# Changes to a minibinder against FlaR

The target was the DNA topology modulation protein FlaR from *Jeotgalibacillus*.

Target sequence: MKIRIVGSVGSGKTTLARWLSEQSGTPFVELDQVVWERNKEGLEDRRRTEEERELVLSEILDRSSWIVEGVHSEEWTHSTFEKADAIVFLDPPRNVRKWRITKRFIKQRLKLEAVHYDPTWTIYKKMFKWDRYFEENGKPNVIRICGDLQCRLITIKNQGDQKRLAKELL

Starting binder: MSDDERLRAALERLADYLESGGRGSPEDAARAFAELMRLTYGDDDDEEEPARLLLELFRSGRAEDFRIFPDRD

Computed backbone of the complex, before any changes:
């Protein structure tokens, strides 16, 4: 089973990827972890070069099964669409995505000092700009890529679609 | 009241709503969320419509029920 999950910030991609991984026994990978190498000390992530990320991604996609999730649909990720058995597009309503971003922000940051408060507001505002950018650019791009490849595209807009997803993939 | 004070007040109302498990006033939660959006975005065109849709989301009790995976309970 080879699944590419794509969606905007606040769409629930990581939650779905974890759930599918638990149901299928297939490990999942976040594309951000292909872009960024975790520092073992936990102090600072390192951004991989383009050559390094292509090697890492190629290694993942050569496995017999995989789940890859991320917002990215740039050219370097096209193999995640091309080699997948299905593309799962998480497209819940914009107000649901905005509420999820806000819930996470509240849970993480309400008790912070004023210094942390200012950087937190900047990140919060950026998440909404990224969501708008995805809606206007990323979403049309995913649809175009999947049309060009004639891939199996499964769009999830609500809980009913999610329940049907389990029947189709598992 | 300053924008920073309004932001903090909106966050506190939403935090209270979350801590109550959604048993608080959906109207108050929707109003706080709409204010938070306005203060973060300003007058972006996409944000004027969401107030009605947000109220419908909170009134439905489905703000916590839109899940990616099936309920376990």
């Amino acid at each position: 089973m080879k699944i590419r999950i794509v969606g905007s910030v606040g769409s629930g991609k990581t939650t779905l990827a974890r759930w599918l991984s638990e149901q299928s026994g297939t490990p999942f990978v976040e594309l951000d972890q292909v872009v960024w190498e975790r520092n073992k000390e936990g102090l600072e992530d390192r951004r991989r070069t383009e050559e390094e990320r292509e090697l890492v991604l190629s290694e993942i996609l050569d496995r017999s099964s995989w789940i890859v999730e991320g917002v990215h649909s740039e050219e370097w990720t096209h193999s995640t669409f091309e080699k997948a058995d299905a593309i799962v597009f998480l497209d819940p309503p914009r107000n649901v995505r905005k509420w999820r971003i806000t819930k996470r922000f509240i849970k993480q940051r309400l008790k912070l000092e004023a210094v942390h408060y200012d950087p937190t507001w900047t990140i919060y505002k950026k998440m909404f700009k990224w969501d708008r950018y995805f809606e206007e650019n990323g979403k049309p791009n995913v649809i175009r890529i999947c049309g060009d490849l004639q891939c199996r595209l499964i769009t999830i807009k609500n809980q009913g679609d999610q329940k049907r997803l389990a029947k189709e993939l598992l | 009241m300053s924008d920073d004070e309004r932001l903090r007040a909106a966050l506190e109302r939403l935090a209270d709503y979350l801590e109550s498990g959604g048993r608080g006033s959906p109207e108050d939660a929707a109003r706080a969320f709409a204010e938070l959006m306005r203060l973060t975005y300003g007058d972006d065109d996409d944000e004027e419509e969401p107030a009605r849709l947000l109220l419908e989301l909170f009134r439905s009790g489905r703000a916590e029920d839109f899940r990616i995976f099936p309920d376990r309970d």

All structures and binding effects here came from computation rather than experiment.

## 1. Phenylalanine 33 to aspartate

Phe33, in the binder's second helix, lay against the target's Lys98, Trp99 and Thr102. With aspartate there, predicted binding was reduced, and the starting design remained the current lead. The variant could not be placed reliably on the target. A small, charged side chain was probably a poor substitute for a broad ring beside Trp99.

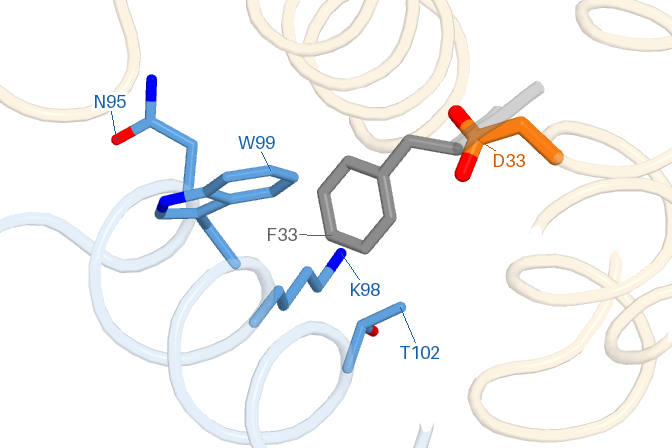
Binder phenylalanine 33 (gray) to aspartate (orange), with target Lys98, Trp99 and Thr102 in blue. These views use one predicted model apiece and draw its polar contacts as dashes; the text follows the consensus of the predictions, so the two can differ.

## 2. Arginine 8 to methionine

Arg8, in the binder's first helix, only grazed target Tyr117. Methionine left predicted binding essentially unchanged and was not kept. It made no consistent contact, so one dispensable side chain had apparently replaced another.

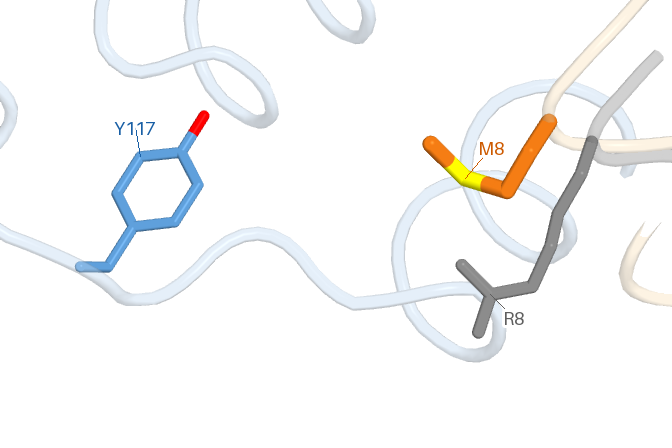
Arginine 8 to methionine, with target Tyr117.

## 3. Glutamate 64 to serine

Binder loop residue Glu64 formed a salt bridge with target Lys103. Predicted binding was about the same with serine, and the current lead stood. Ser64 only brushed target Trp99 and Lys103, suggesting that the salt bridge had contributed little.

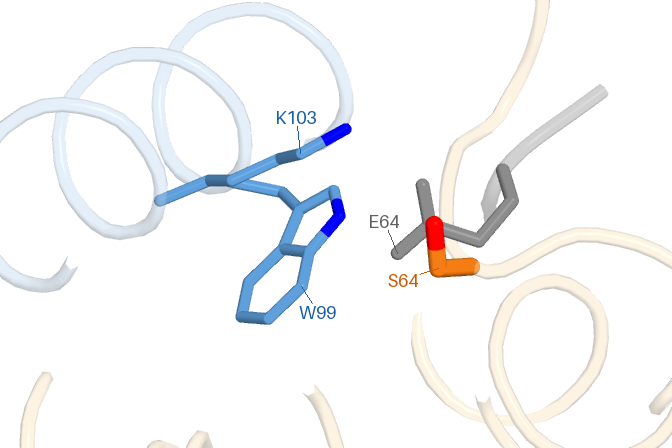
Glutamate 64 to serine, with target Trp99 and Lys103.

## 4. Phenylalanine 66 to leucine

Phe66, in the binder's tail loop, touched target Val96, Arg100 and Asn158, with a backbone hydrogen bond to Arg100. The change made no appreciable difference to predicted binding and was set aside. Leu66 rested on target Val96 and Trp99, while neighboring tail residues traded partners. These gains and losses may have balanced.

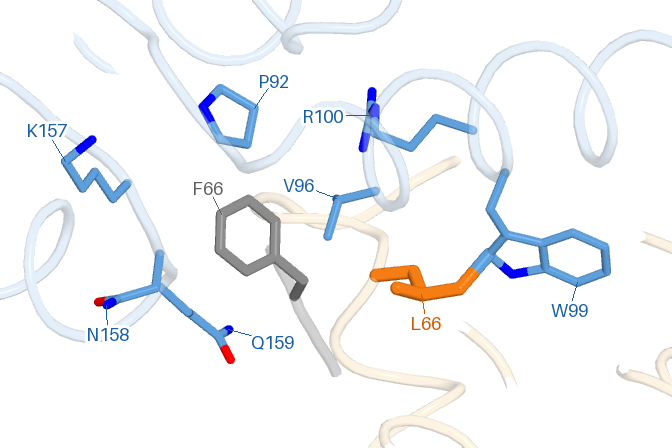
Phenylalanine 66 to leucine, with target Val96, Trp99, Arg100 and Asn158.

## 5. Aspartate 46 to tryptophan

Asp46, in a binder loop, made a salt bridge with target Arg132. Predicted binding was effectively unchanged, so aspartate stayed. Trp46 merely skimmed target Lys98. Exposed salt bridges compete with water, which may explain why this one was expendable.

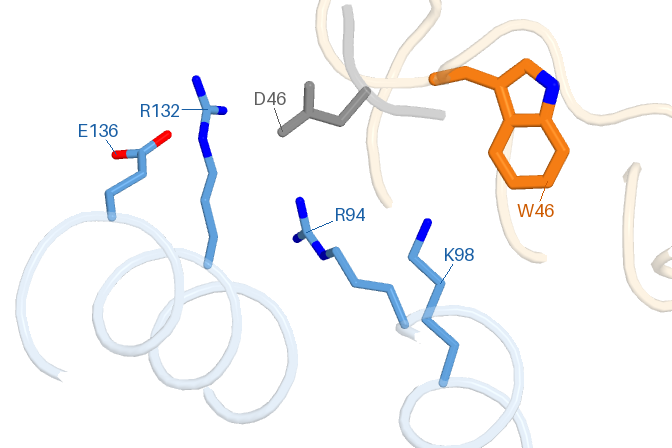
Aspartate 46 to tryptophan, with target Lys98 and Arg132.

## 6. Phenylalanine 66 to tyrosine

This change added a hydroxyl to the binder ring that met target Val96, Arg100 and Asn158. It left predicted binding roughly unchanged and was not adopted. Tyr66 kept only a glancing contact with Arg100, implying that the interface depended little on the original ring's contacts.

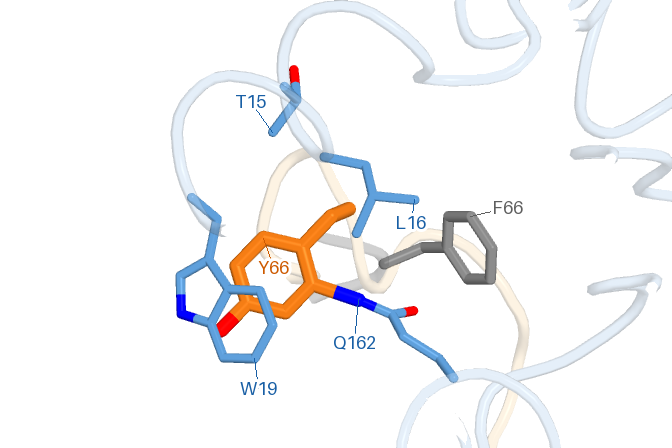
Phenylalanine 66 to tyrosine, with the old binder overlaid on the new pose and target Thr15, Leu16, Trp19 and Gln162 drawn.

## 7. Arginine 8 to aspartate, threonine 40 to serine, phenylalanine 66 to leucine

Binder Arg8 grazed target Tyr117, while Thr40, in the second helix, touched target Trp121, Tyr124 and Lys125. Binder Phe66 met target Val96, Arg100 and Asn158. Together the changes improved predicted binding, and this variant became the current lead.

The binder shifted on the target. Asp8 formed a salt bridge with target Arg109 and a hydrogen bond with Trp121. Ser40 retained target Tyr124 and Lys125, Leu66 met target Val96 and Trp99, and binder Tyr41 gained a hydrogen bond to target Arg94. Reversing the charge near Arg109 was a plausible source of the gain, since Leu66 alone had been neutral, but no variant isolated Asp8 or Ser40.

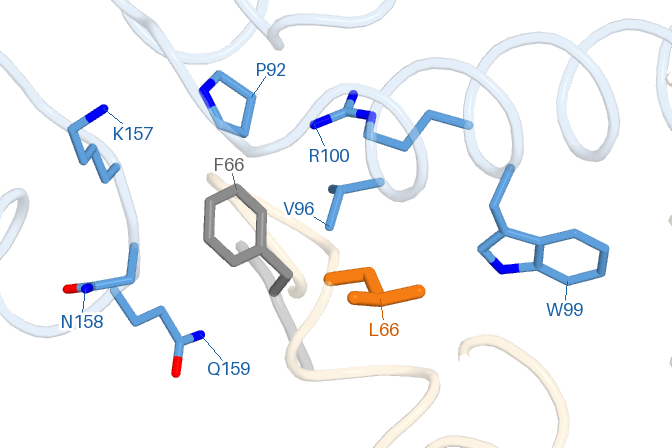
Phenylalanine 66 to leucine, with target Val96, Trp99, Arg100 and Asn158.

## 8. Aspartate 4 to tyrosine

Asp4, near the start of the binder's first helix, lightly touched target Trp121. Tyrosine sharply reduced predicted binding and was dropped. No dependable complex emerged, and the faint original contact did not explain so large a loss. A bulky ring may have crowded Trp121, or the helix may have benefited from an acidic residue at its amino end.

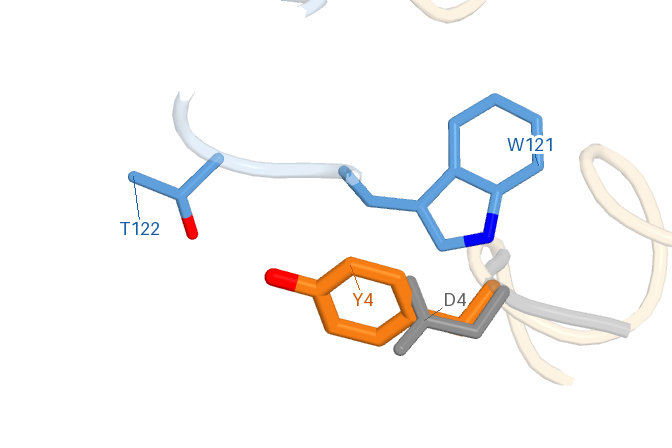
Aspartate 4 to tyrosine, with target Trp121 and Thr122.

## 9. Leucine 14 to alanine, alanine 15 to proline, tyrosine 41 to arginine

In the binder's first helix, Leu14 lay against target Trp99 and Ile106, and Ala15 brushed target Ile106 and Leu110. In the second, Tyr41 hydrogen-bonded to target Arg94 and touched Lys98, Phe128 and Arg132. Predicted binding was greatly reduced, leaving the current lead in place.

The variant's position on the target was uncertain, and any of the changes could have been responsible. Alanine removed hydrophobic surface, proline tends to break helices, and arginine brought positive charge to an already positive patch.

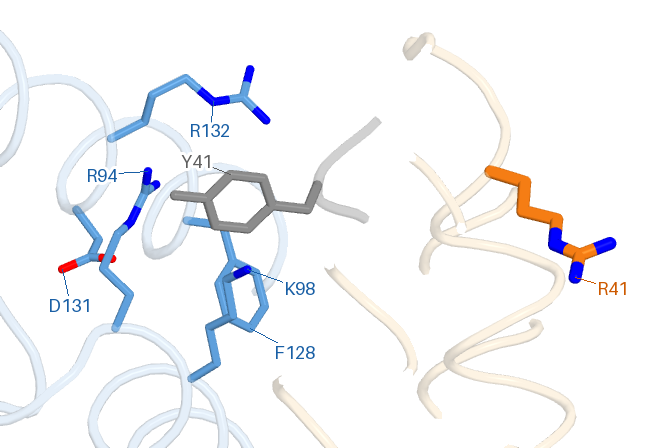
Tyrosine 41 to arginine, overlaid on the earlier pose, with target Arg94, Lys98, Phe128 and Arg132.

## 10. Phenylalanine 33 to isoleucine

In the current lead, Phe33 still contacted target Lys98, Trp99 and Thr102. Isoleucine brought a large reduction in predicted binding and was discarded. The complex could not be modelled with confidence. Hydrophobicity alone seemed insufficient, perhaps because a short, branched side chain lacked the ring's reach and flat face.

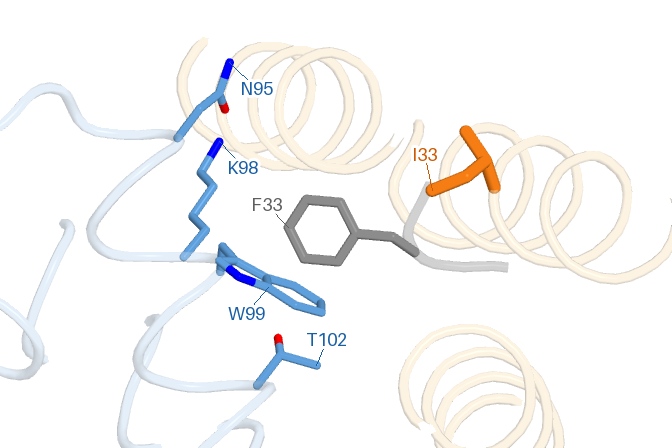
Phenylalanine 33 to isoleucine, overlaid on the earlier pose, with target Lys98, Trp99 and Thr102.

## 11. Alanine 15 to glycine

Binder Ala15 made only slight contact with target Ile106 and Leu110. Removing its methyl group strongly reduced predicted binding, so alanine was retained. No reliable placement was found. Because so little contact was at stake, a likelier cause was that flexible glycine destabilized the first helix.

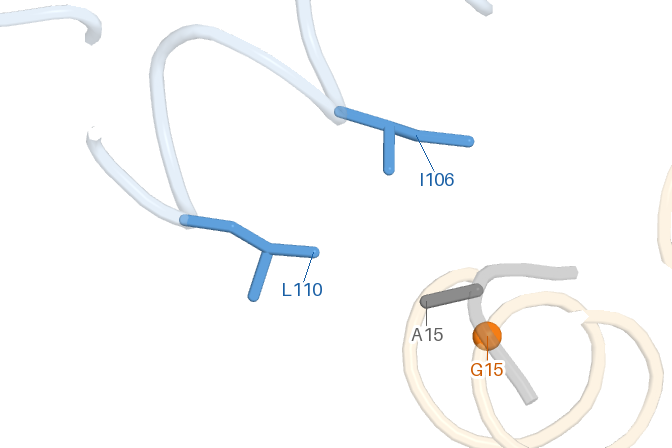
Alanine 15 to glycine, overlaid on the earlier pose, with target Ile106 and Leu110.

## 12. Tyrosine 41 to phenylalanine

Binder Tyr41 hydrogen-bonded to target Arg94 and sat among Lys98, Phe128 and Arg132. Predicted binding was reduced with phenylalanine, and the current lead held. The new contacts were uncertain, but only the hydroxyl had been removed, which suggested that the bond to Arg94 mattered.

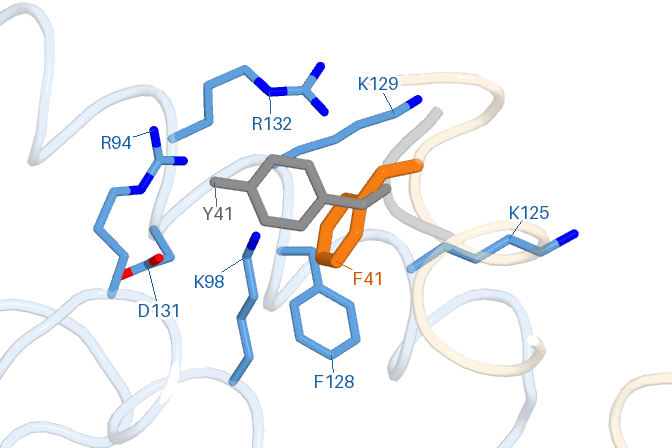
Tyrosine 41 to phenylalanine, overlaid on the earlier pose, with target Arg94, Lys98, Phe128 and Arg132.

## 13. Leucine 36 to methionine

Leu36, in the current lead's second helix, touched target Trp121. Methionine improved predicted binding, making this variant the current lead. Met36 reached target Thr102 and Tyr124 as well as Trp121, and binder Asp4 settled against that tryptophan too. The longer, unbranched side chain probably filled the space between these residues more completely.

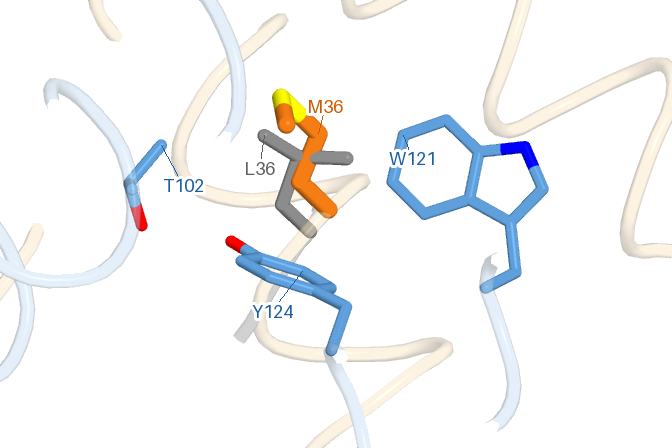
Leucine 36 to methionine, with target Thr102, Trp121 and Tyr124.

## 14. Aspartate 4 to glutamate, glutamate 19 to phenylalanine, aspartate 45 to tyrosine

In the binder's first helix, Asp4 rested on target Trp121 and Glu19 had no regular partner. Binder loop residue Asp45 formed a salt bridge with target Lys98. The combination greatly reduced predicted binding and was not carried forward. It gave no trustworthy complex. Losing the salt bridge, lengthening residue 4 or exposing a hydrophobic ring might each have contributed.

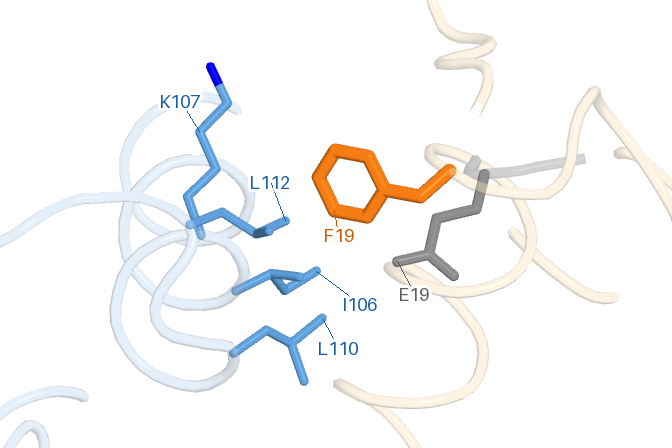
Glutamate 19 to phenylalanine, overlaid on the earlier pose, with target Ile106, Lys107, Leu110 and Leu112.

## 15. Leucine 53 to tyrosine

Leu53, in the binder's third helix, contacted target Asn95. With tyrosine, predicted binding was greatly improved, and the variant took over as the current lead. Tyr53 spanned target Asn95, Val96 and Trp99. In the binder's tail, Ile68 picked up target Ile106, and Phe69 picked up target Leu110. The larger ring likely covered hydrophobic surface that leucine had not reached.

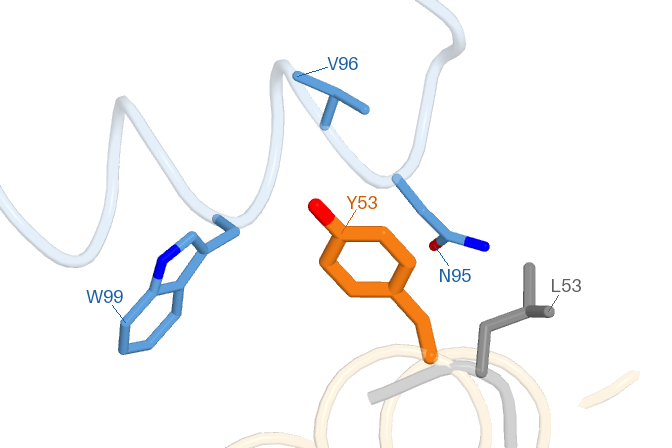
Leucine 53 to tyrosine, with target Asn95, Val96 and Trp99.

## 16. Leucine 11 to threonine

Leu11, in the binder's first helix, nestled among target Phe105, Ile106, Arg109 and Trp121. Predicted binding was severely reduced by the change, so leucine stayed. Thr11 held only Ile106 and Trp121, and the pose shifted. Binder Tyr41 lost target Arg132, and binder Glu49 lost its hydrogen bond to target Asn95. Threonine was probably too small and polar for this largely hydrophobic pocket.

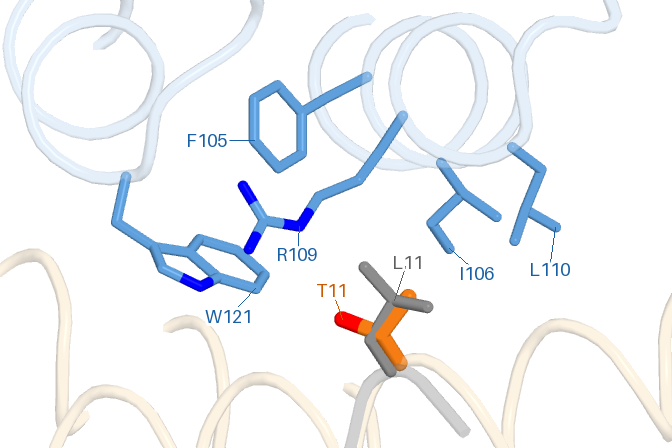
Leucine 11 to threonine, with target Phe105, Ile106, Arg109 and Trp121.

## 17. Leucine 7 to phenylalanine

Leu7, also in the binder's first helix, leaned on target Trp121. The variant showed much reduced predicted binding and was rejected. Phe7 reached target Phe105, Trp121 and Tyr124, but the binder moved. Despite new contacts elsewhere, its Asp8 and Leu11 both lost Trp121, including the hydrogen bond from Asp8. The added bulk seemed to displace interactions worth more than those it created.

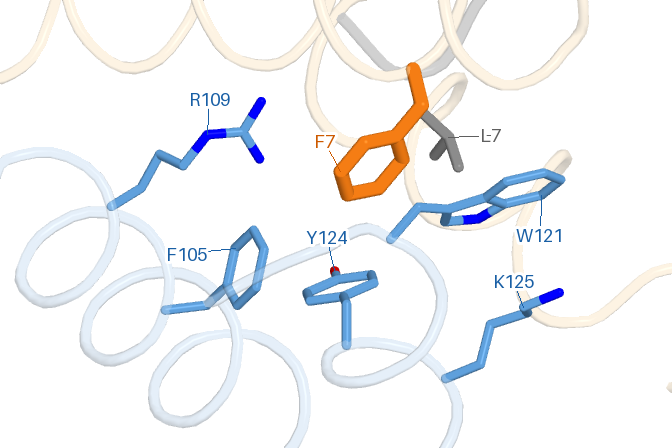
Leucine 7 to phenylalanine, with target Phe105, Trp121 and Tyr124.

## 18. Phenylalanine 33 to methionine

Binder Phe33 again started against target Lys98, Trp99 and Thr102. Methionine heavily reduced predicted binding and was not kept. Met33 retained Trp99 and Thr102 but lost Lys98. Although polar contacts appeared elsewhere, binder Leu14, Met36 and Met37 lost target Trp99, Thr102 and Tyr124, respectively. Taken with aspartate and isoleucine, this suggested that the rigid ring both filled its own site and supported the surrounding packing.

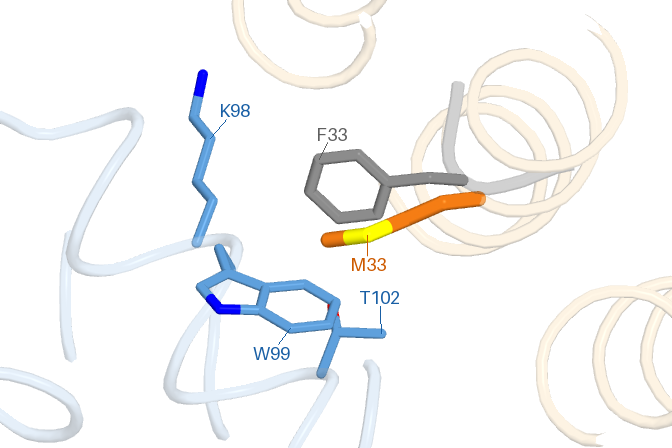
Phenylalanine 33 to methionine, with target Lys98, Trp99 and Thr102.

## The final design and what the predictions favor

Variant 15 was the best overall, with predicted binding greatly improved over the start and a confidently modelled interface. It carried arginine 8 to aspartate, leucine 36 to methionine, threonine 40 to serine, leucine 53 to tyrosine and phenylalanine 66 to leucine.

Final binder: MSDDERLDAALERLADYLESGGRGSPEDAARAFAEMMRLSYGDDDDEEEPARYLLELFRSGRAEDLRIFPDRD

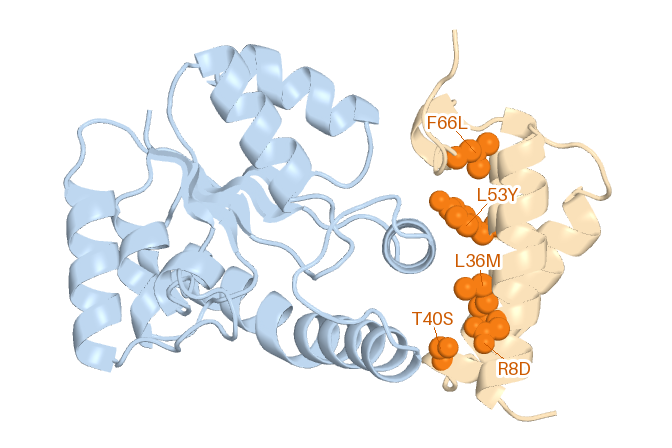
The final complex, with the target pale blue, the binder pale orange and the side chains that differ from the start as orange spheres.

The predictions favor a helical binder that closely covers the hydrophobic surface around FlaR's Trp99, Ile106 and Trp121. On the binder, that means phenylalanine at 33 and tyrosine at 53 beside target Trp99, leucines at 7 and 11 beside target Trp121, and a flexible methionine at 36 reaching target Thr102 and Tyr124. Around this core, they favor polar partners for the target's arginines: the hydroxyl of binder Tyr41 for Arg94, and probably binder Asp8 for Arg109, though Asp8 was only introduced in combination.

Binder loop positions 46, 64 and 66 tolerated the replacements tried. The predictions argue against removing the ring at 33, putting a small polar residue at 11, adding aromatic bulk at 4 or 7, or placing glycine in the helix at 15. Larger side chains appeared to help where they extended contact without dislodging the core.